# Building a binder against the RadC helix-and-strand face

## The site and the starting interface

The target is a DNA repair protein, RadC, from Verrucomicrobiales, and the binder is a 76-residue minibinder. The site poses a mixed problem. Greasy side chains sit among charged ones of both signs, and stretches of backbone are open to hydrogen bonding. A binder has to cover the nonpolar surface without burying a charge that lacks a partner.

Structures and outcomes here are all computed: each effect is a model's estimate of the interface, and no experiment has tested it.

Target sequence: MSELAFEYKLTNVQEVGAAPPITAPEEAVEYWRKVIEERCWFQPNREHVVAVHLNVRSMATGHHLVGIGTLSECTAHPRDIFGPALCAPAHTIVLMHNHPSGDPAPSRADHELTKLVRNGGDFLRVELVDHVIVGAGENYFSFREAGLI

Starting binder sequence: RRYFLNRQINVDGTYYELLGAYDEDDNFYLILYDKEEDKYYRVKIEFNDDGSMDAEKDEVDEDYEIVREVKRLRLQ

In silico complex, binder last:
């Protein structure tokens, strides 16, 4: 069996069994806290970009790590989001990242990435449902809640 | 990075089986199969800086390296 497809799933894509629903940004934040922060690659003081894979019922079936580091360093390219999402497969995605500062306010780069991923999702038929930025505690910013997607 | 899975996708109103996706030389490619025509396609996807996307679909031979690799994996 070729290791190419399995290598990607082993390093980037995490499947979950009893998939929790993500129908609101608070549920995405809960998934971040309970699932993503428990991954061996998670480093609390670094920025991580993760795409969460949803099925047709908006249940989180898994996720993949898109990149670690600032978005201004182009660690989150649309191809790195959609390649794994198409192959997982995901019906839709929630894009997530944290701001280690604790302040979830979006940067210009966050806005630009959101636009690119929304357009890519529409084209590839893997809709971007929301982009949720995780801050300190229960703080978050949701692009959908803000009316920006 | 290369991905080899079975998924249906719609491209320009036609449904294809997505056999794989991969990066090569800073380009993003999909490998599609049209079951009705028994034809394979490679689609180059470009994510432009202005947020637009371009797709260039080219027919490829079933002996094409990536197609052959995908077929081998699916027979295992």
């Amino acid at each position: 069996m070729s290791e190419l497809a399995f290598e990607y799933k082993l390093t980037n894509v995490q499947e979950v069994g009893a998939a929790p629903p993500i129908t609101a940004p608070e549920e995405a934040v809960e998934y971040w806290r309970k699932v993503i922060e428990e991954r061996c690659w998670f480093q609390p003081n670094r920025e991580h970009v993760v795409a969460v894979h949803l099925n047709v019922r908006s249940m989180a079936t898994g996720h993949h790590l898109v990149g670690i580091g600032t978005l201004s360093e182009c660690t989150a390219h649309p191809r790195d989001i959609f390649g794994p999402a198409l192959c997982a497969p995901a019906h839709t995605i929630v894009l997530m990242h944290n701001h280690p500062s604790g302040d979830p306010a979006p940067s210009r780069a966050d806005h630009e990435l959101t636009k690119l991923v929304r357009n890519g999702g529409d084209f590839l038929r893997v809709e971007l449902v929301d982009h949720v930025i995780v801050g300190a505690g229960e703080n978050y910013f949701s692009f959908r809640e803000a009316g920006l997607i | 990075r290369r991905y080899f899975l079975n998924r249906q996708i719609n491209v320009d109103g036609t449904y294809y089986e997505l056999l794989g996706a991969y990066d090569e030389d800073d380009n993003f490619y999909l490998i599609l199969y049209d079951k009705e025509e028994d034809k394979y396609y490679r689609v180059k996807i470009e994510f432009n800086d202005d947020g637009s996307m371009d797709a260039e679909k080219d027919e490829v031979d079933e002996d094409y390296e990536i197609v052959r690799e995908v077929k081998r994996l699916r027979l295992q």

On the target, F6, L86, F123 and L124 supply much of the nonpolar surface, while R79, D80, K115 and R125 bring charge. In the starting model, binder F47 lies over target P78, R79 and F82, and binder L18 and R7 both rest on target L86. Binder D26 pairs with target R79, and binder M53 covers target G120 and F123. This design is the first incumbent.

## The P78–F82 helix and the L86 patch

The first variant combines F47V on strand 4 with E69Q on the binder's helix. It is predicted to impair binding, and the incumbent stays. F47 covers target P78, R79 and F82, whereas E69 only grazes target S2 and L4. The model settles on no reliable placement for the variant, so its new contacts can't be read. A likely contributor is valine's smaller surface, which offers less to the target's F82.

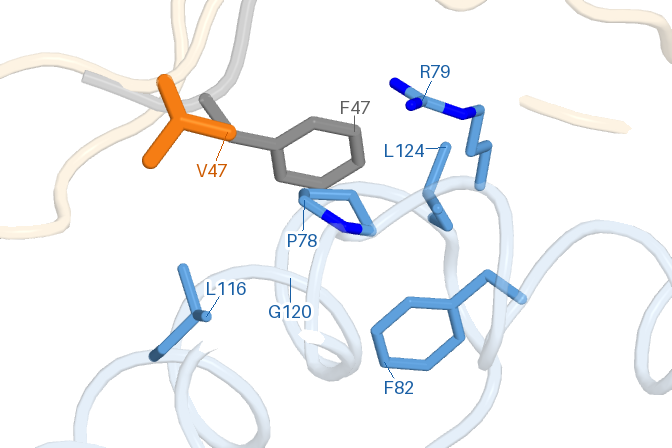
Close-up of F47V, with the old side chain in gray, the new one in orange and target residues P78, R79, F82, L116, G120 and L124 in blue. Throughout, dashed lines are the polar contacts of just the one model drawn; only those that persist from model to model count as bonds in the text.

The next variant carries Y3E, R7I, F47L and E69D. It too is predicted to impair binding, so nothing is carried forward. In the incumbent, loop residue R7 rests on target L86 and its side chain hydrogen-bonds to the backbone of target A90; Y3 lies only near target C87. Again no placement is dependable. Isoleucine can't make R7's hydrogen bond, which may account for part of the loss, but four replacements arrive together and none can be singled out.

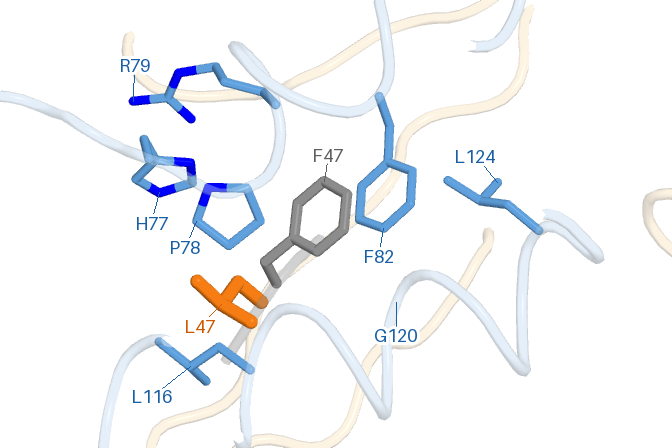
Close-up of F47L with target residues H77, P78, R79, F82, L116, G120 and L124.

R1E in the N-terminal loop and L18W on strand 2 come next. The pair is predicted to impair binding, and the incumbent is kept. R1 has no steady target contact to lose, while L18 sits against target L86. Tryptophan is much larger than leucine and may not fit there, though the uncertain placement leaves that open.

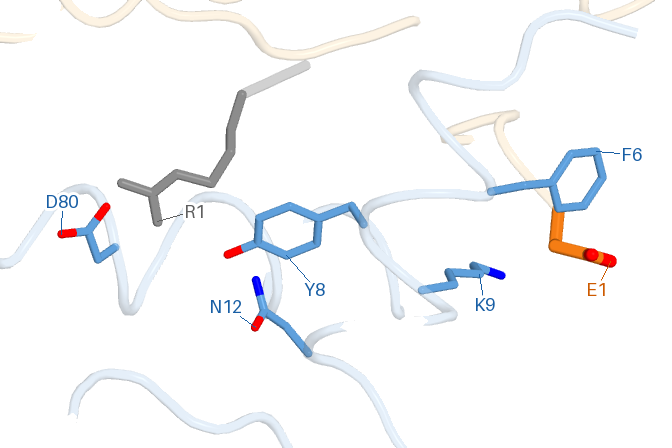
Close-up of R1E, with the variant laid onto the incumbent's pose and target residues F6, Y8, K9, N12 and D80 shown.

## Strand 5, its loop and the neighboring strands

The next variant pairs D49K, in the loop before strand 5, with M53E on that strand. It is predicted to improve binding, and both replacements are carried forward. D49 merely approaches target L116; K49 forms a salt bridge with target E73. E53 still covers target F123, now touches N119, and its side chain hydrogen-bonds to the backbone of target G120. Binder F47 gains contact with G120, while A55 loses F123. The new pairing of opposite charges at K49 is a plausible source of the gain, but the two replacements aren't separated.

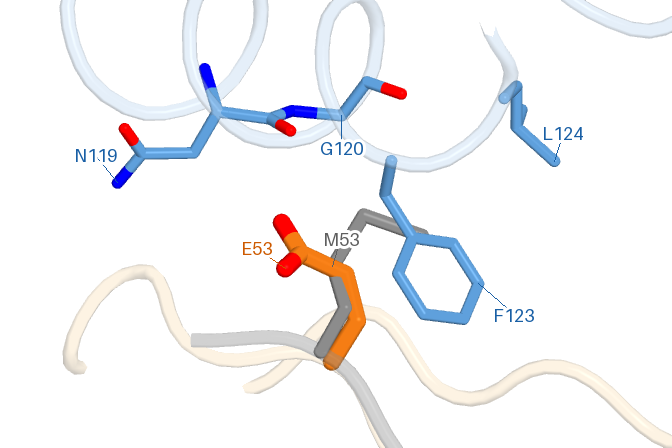
Close-up of M53E with target residues N119, G120, F123 and L124.

Against this new incumbent, a variant combines R7W, L19G, A21V and L30W. It is predicted to impair binding by a large margin, and the incumbent stands. R7 now also hydrogen-bonds, through its side chain, to the backbone of target R125 as well as A90. The other three sit at the fringe of contact: L19 near target F6, A21 near F6, L86 and C87, and L30 near L86 and L124. No trustworthy pose emerges. Tryptophan at position 7 gives up arginine's charge and most of its hydrogen-bonding capacity, a probable part of the cost.

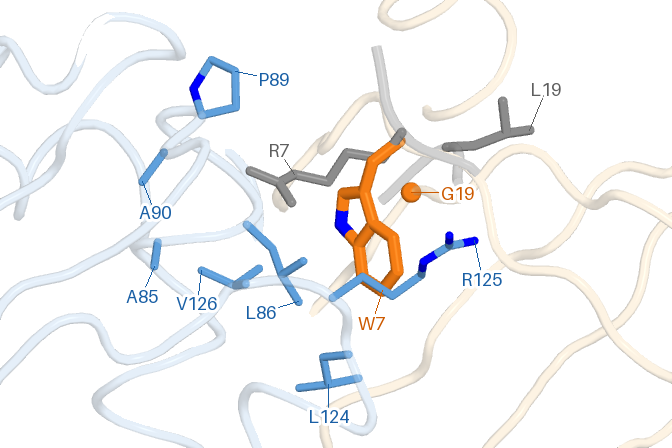
Close-up of R7W and L19G, with the variant laid onto the incumbent's pose and target residues A85, L86, P89, A90, L124, R125 and V126 shown.

L30Y on strand 3 and E69G on the helix are then tried together. This variant is predicted to impair binding severely, and it is dropped. L30 lies near target L86 and L124. E69 rests against target E3 despite their shared negative charge. The placement can't be trusted, so the contacts don't say which replacement matters more; one possibility is that position 30 has little room for a bulky ring.

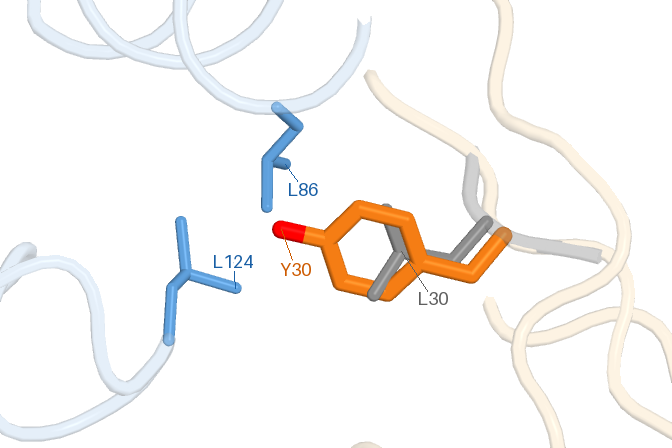
Close-up of L30Y, with the variant laid onto the incumbent's pose and target residues L86 and L124 shown.

N6S and K49D follow, the second restoring the starting residue in the loop. The variant is predicted to impair binding, so K49 remains. Neither N6 nor S6 holds a steady target contact. D49 loses the salt bridge with target E73 and returns to the edge of L116, and binder F4 also loses target C87. Since aspartate carries the same charge as E73, it can't replace lysine's pairing, which probably contributes to the loss.

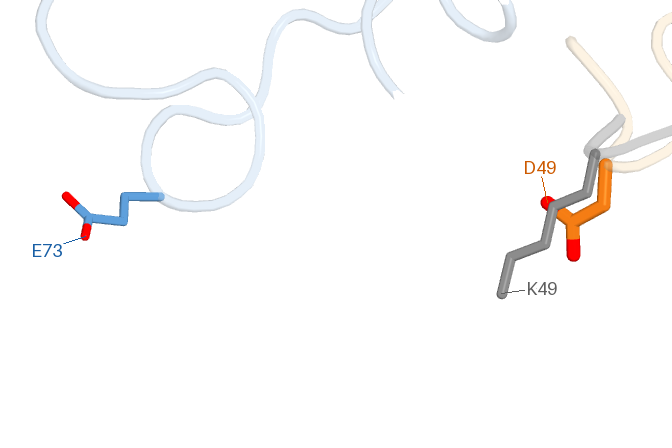
Close-up of K49D with target residue E73.

The next variant joins F28L on strand 3 with E53M. It is predicted to leave binding essentially unchanged, and the incumbent is retained. L28 keeps target G83 but gives up R79. M53 still covers G120 and F123 while losing N119 and the hydrogen bond to G120's backbone. The binder shifts: D26 gains packing against target R79, I45 leaves F123, and F47 leaves G120 and L124. Gains and losses may roughly cancel.

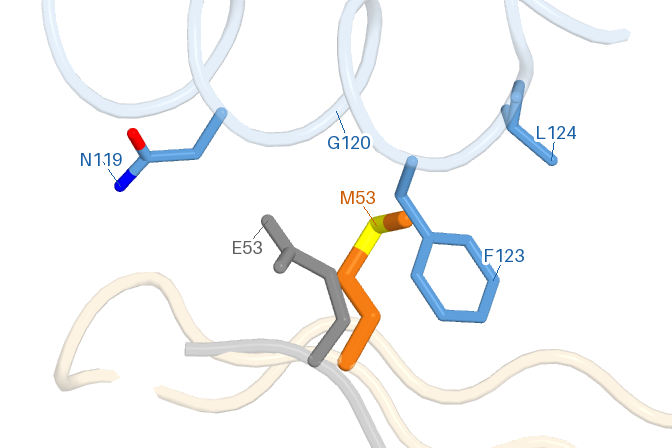
Close-up of E53M with target residues N119, G120, F123 and L124.

## The F6–L86 face and the target's N-terminal helix

L18M, G20I and D23E on strand 2 are combined with I66F on the helix. The variant is predicted to impair binding by a wide margin, and none of the four is kept. L18 packs against target L86, G20 lies near F6, and I66 covers S2 and F6. D23 forms a salt bridge with target K9 while sitting close to the like-charged D80. The model finds no stable arrangement. Isoleucine adds much bulk where glycine had none, which may disturb the fit beside F6, but no replacement is isolated.

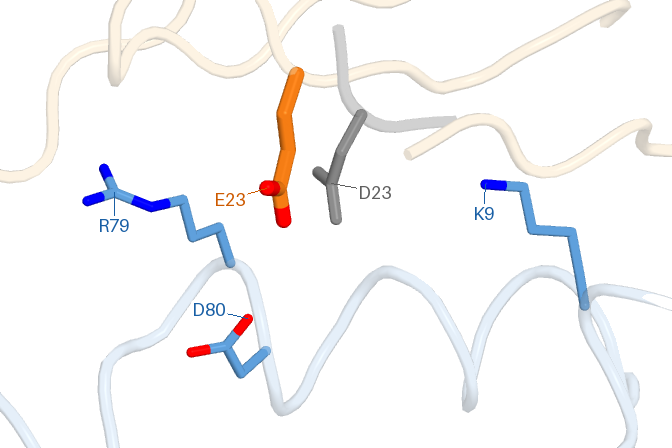
Close-up of D23E with target residues K9, R79 and D80.

L18F and E53D are tested next. The predicted effect on binding is close to nil, and the incumbent holds. F18 keeps target L86 and adds C87. D53 retains F123 and the side-chain hydrogen bond to G120's backbone but loses N119. Elsewhere, binder Y22, A55 and L73 pick up target A5, F123 and E7 respectively, while F4 loses C87, R7 loses its bond to R125's backbone, and G51 loses a backbone hydrogen bond to N119. Aspartate's shorter reach may explain the lost N119 contact.

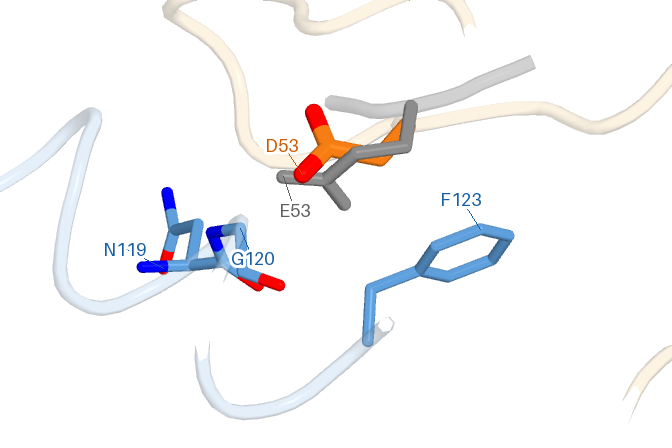
Close-up of E53D with target residues N119, G120 and F123.

Now N6D in the loop is paired with E24K on strand 2. The variant is predicted to improve binding by a large margin, and both replacements join the incumbent. Yet the direct contacts are thin: position 6 touches nothing steadily before or after, and K24 only skims target A5 and F6, where E24 had no steady contact. The pose shifts, and binder F28 gains target K9. These contacts don't account for so large a gain.

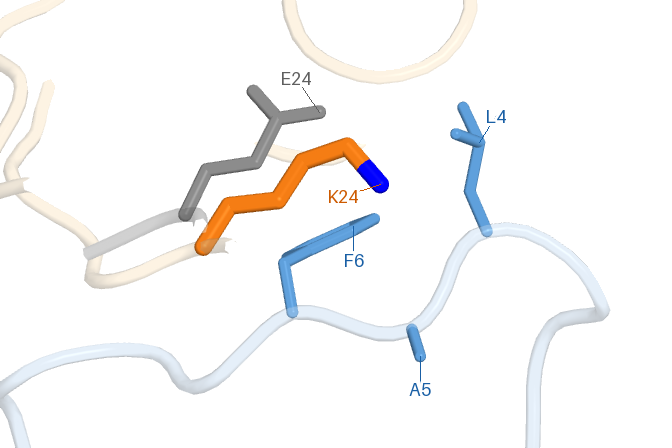
Close-up of E24K with target residues L4, A5 and F6.

From this incumbent, K24M, F28Y, E53R and E65K are made together. The variant is predicted to impair binding heavily, and all four are discarded. F28 packs on target K9, R79 and G83; E53 touches N119, G120 and F123 and hydrogen-bonds to G120's backbone. K24 and E65 sit at the margins, near A5 and F6 and near L4. The model gives no dependable placement. Tyrosine puts a polar group on F28's packing ring, a possible contributor among several.

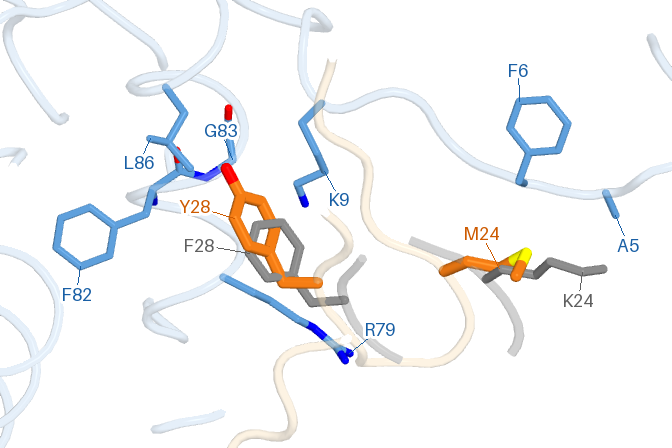
Close-up of F28Y and K24M, with the variant laid onto the incumbent's pose and target residues A5, F6, K9, R79, F82, G83 and L86 shown.

## The charged rim: K9, R79 and R125

Y15D and D23E on strand 2, E53L on strand 5 and I66A on the helix form the next variant. It is predicted to improve binding, and all four are carried forward. Y15 only grazes target R125; D15 forms a salt bridge with it. E23 keeps its salt bridge with target K9 and adds one with R79, though D80 remains an unfavorable neighbor. L53 holds F123 but gives up N119, G120 and the hydrogen bond, and A66 leaves F6 for the edge of L4.

The pose shifts as well. Binder F4 reaches L86, R7 packs on R125, and Q8's backbone hydrogen-bonds to R125, while L18 leaves L86, F28 leaves K9 and F47 leaves G120. The added pairings of opposite charge are a reasonable partial explanation. D23E also appears in an earlier variant that fares badly, so its effect can't be judged apart from its companions.

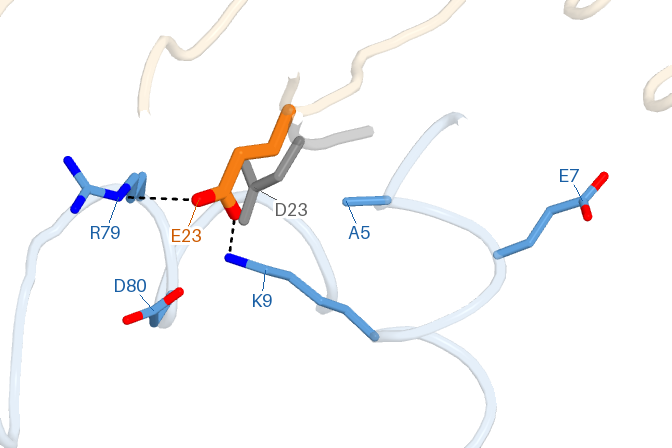
Close-up of D23E with target residues A5, E7, K9, R79 and D80.

R7G and E65Q come next. The variant is predicted to impair binding greatly, and the incumbent survives. R7 packs on target L86 and R125, and its side chain hydrogen-bonds to the backbone of A90 and R125. G7 has no steady contact, and Q65 loses E65's hydrogen bond to target S2. Binder L5 moves onto L86, but F4 loses both L86 and C87. Glycine has no side chain with which to replace arginine's contacts, probably a substantial part of the loss.

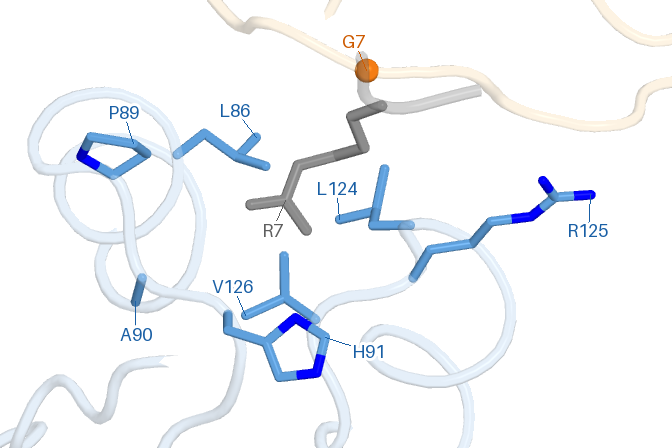
Close-up of R7G with target residues L86, P89, A90, H91, L124, R125 and V126.

## Small nonpolar positions facing L86 and F123

A21V on strand 2 is combined with A55V on strand 5. The variant is predicted to improve binding, and both valines enter the incumbent. A21 skirts target F6, L86 and C87; V21 packs firmly on L86. Position 55 covers F123 before and after. R7 gains side-chain hydrogen bonds to the backbone of H91 and L124 and packs on V126, while E23 loses its salt bridge with K9 and F47 loses R79. Valine's larger nonpolar surface suits L86 and may help, although the same A21V sits in an earlier variant that fails alongside three other replacements.

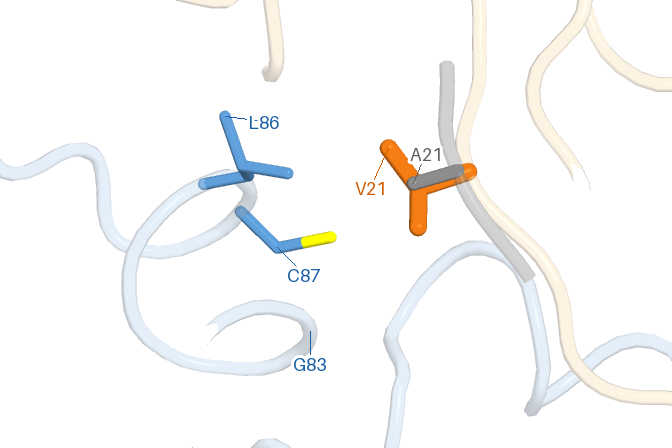
Close-up of A21V with target residues G83, L86 and C87.

D15W and L53A are then tried. The variant is predicted to impair binding by a large margin, and neither is kept. W15 still packs on target R125 but can't form D15's salt bridge. L53 covers N119, G120 and F123, whereas A53 has no steady contact. Binder L5 also loses P89 and H91, and F4 loses C87, though Y3 gains it. Alanine is probably too small to replace leucine's coverage of F123.

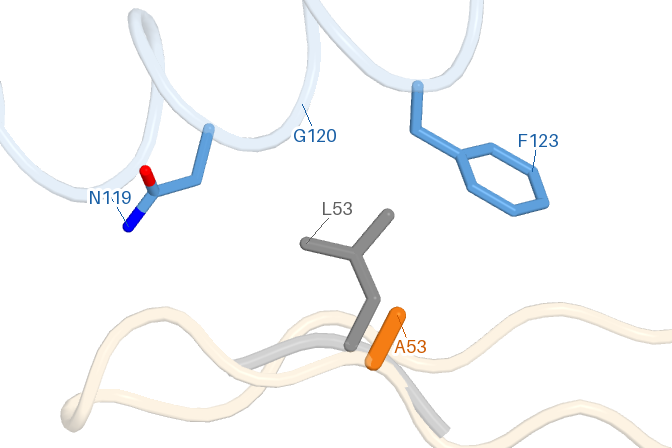
Close-up of L53A with target residues N119, G120 and F123.

V21A and A66I make up the next variant. It is predicted to impair binding, and the incumbent is unchanged. A21 slips back to grazing target F6 and L86, and I66 loses even A66's light touch on F6. R7 also loses its hydrogen bonds to the backbone of H91 and L124. The smaller nonpolar surface at position 21 fits the loss, but A66I changes at the same time.

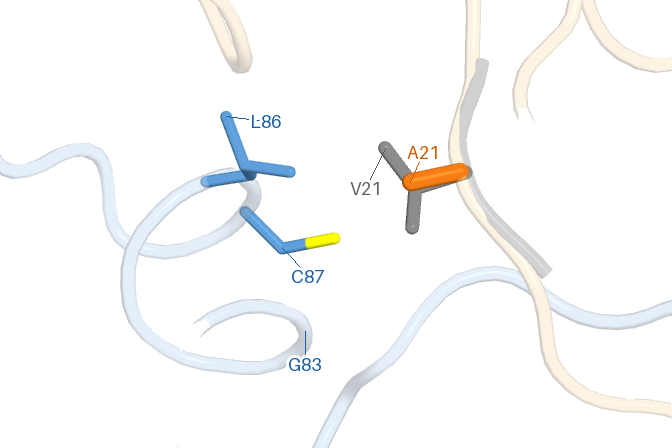
Close-up of V21A with target residues G83, L86 and C87.

The best design overall is therefore the variant that introduced A21V and A55V. It is predicted to bind far better than the starting design, and its modelled interface is confident. It carries N6D, Y15D, A21V, D23E, E24K, D49K, M53L, A55V and I66A.

Final binder sequence: RRYFLDRQINVDGTDYELLGVYEKDDNFYLILYDKEEDKYYRVKIEFNKDGSLDVEKDEVDEDYEAVREVKRLRLQ

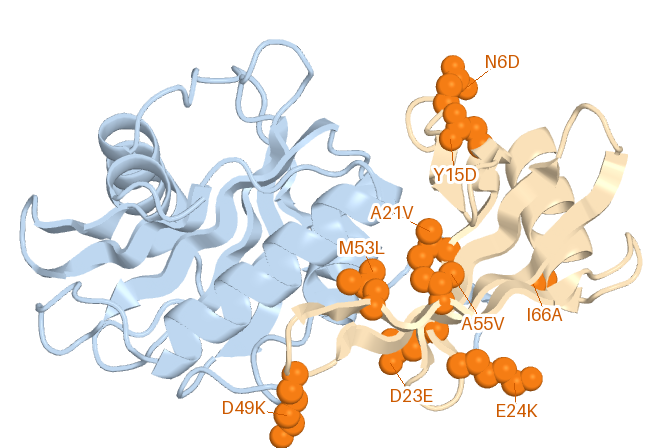
The whole final complex, with the target in pale blue, the binder in pale orange and the side chains that differ from the start as orange spheres.

## What this target wants from a binder

The predictions favor arginine at binder position 7, where it both packs and hydrogen-bonds to the target's exposed backbone around A90 to R125. Isoleucine, tryptophan and glycine all appear there in losing variants, always with company.

Around target L86 and F123, they favor nonpolar side chains of fitting size: valine at 21 and 55, and leucine at 53. Position 53 also tolerates acidic residues, but alanine and arginine there belong to heavily losing combinations. F47 is best left alone, since valine and leucine both accompany losses. So is L30, where both larger aromatics do.

At the rim, charge should meet its opposite: an acid at 15 facing target R125, an acid at 23 near R79, and lysine at 49 near E73. The evidence for glutamate over aspartate at 23 is mixed. K24 travels with a large predicted gain that its contacts don't explain, so it is worth keeping but not worth turning into a rule.

What to avoid is trimming the side chains that cover L86, F82 and F123, or removing the charge partners at the rim. Most replacements were tested in groups, so these preferences are better treated as starting hypotheses than as settled single-residue effects.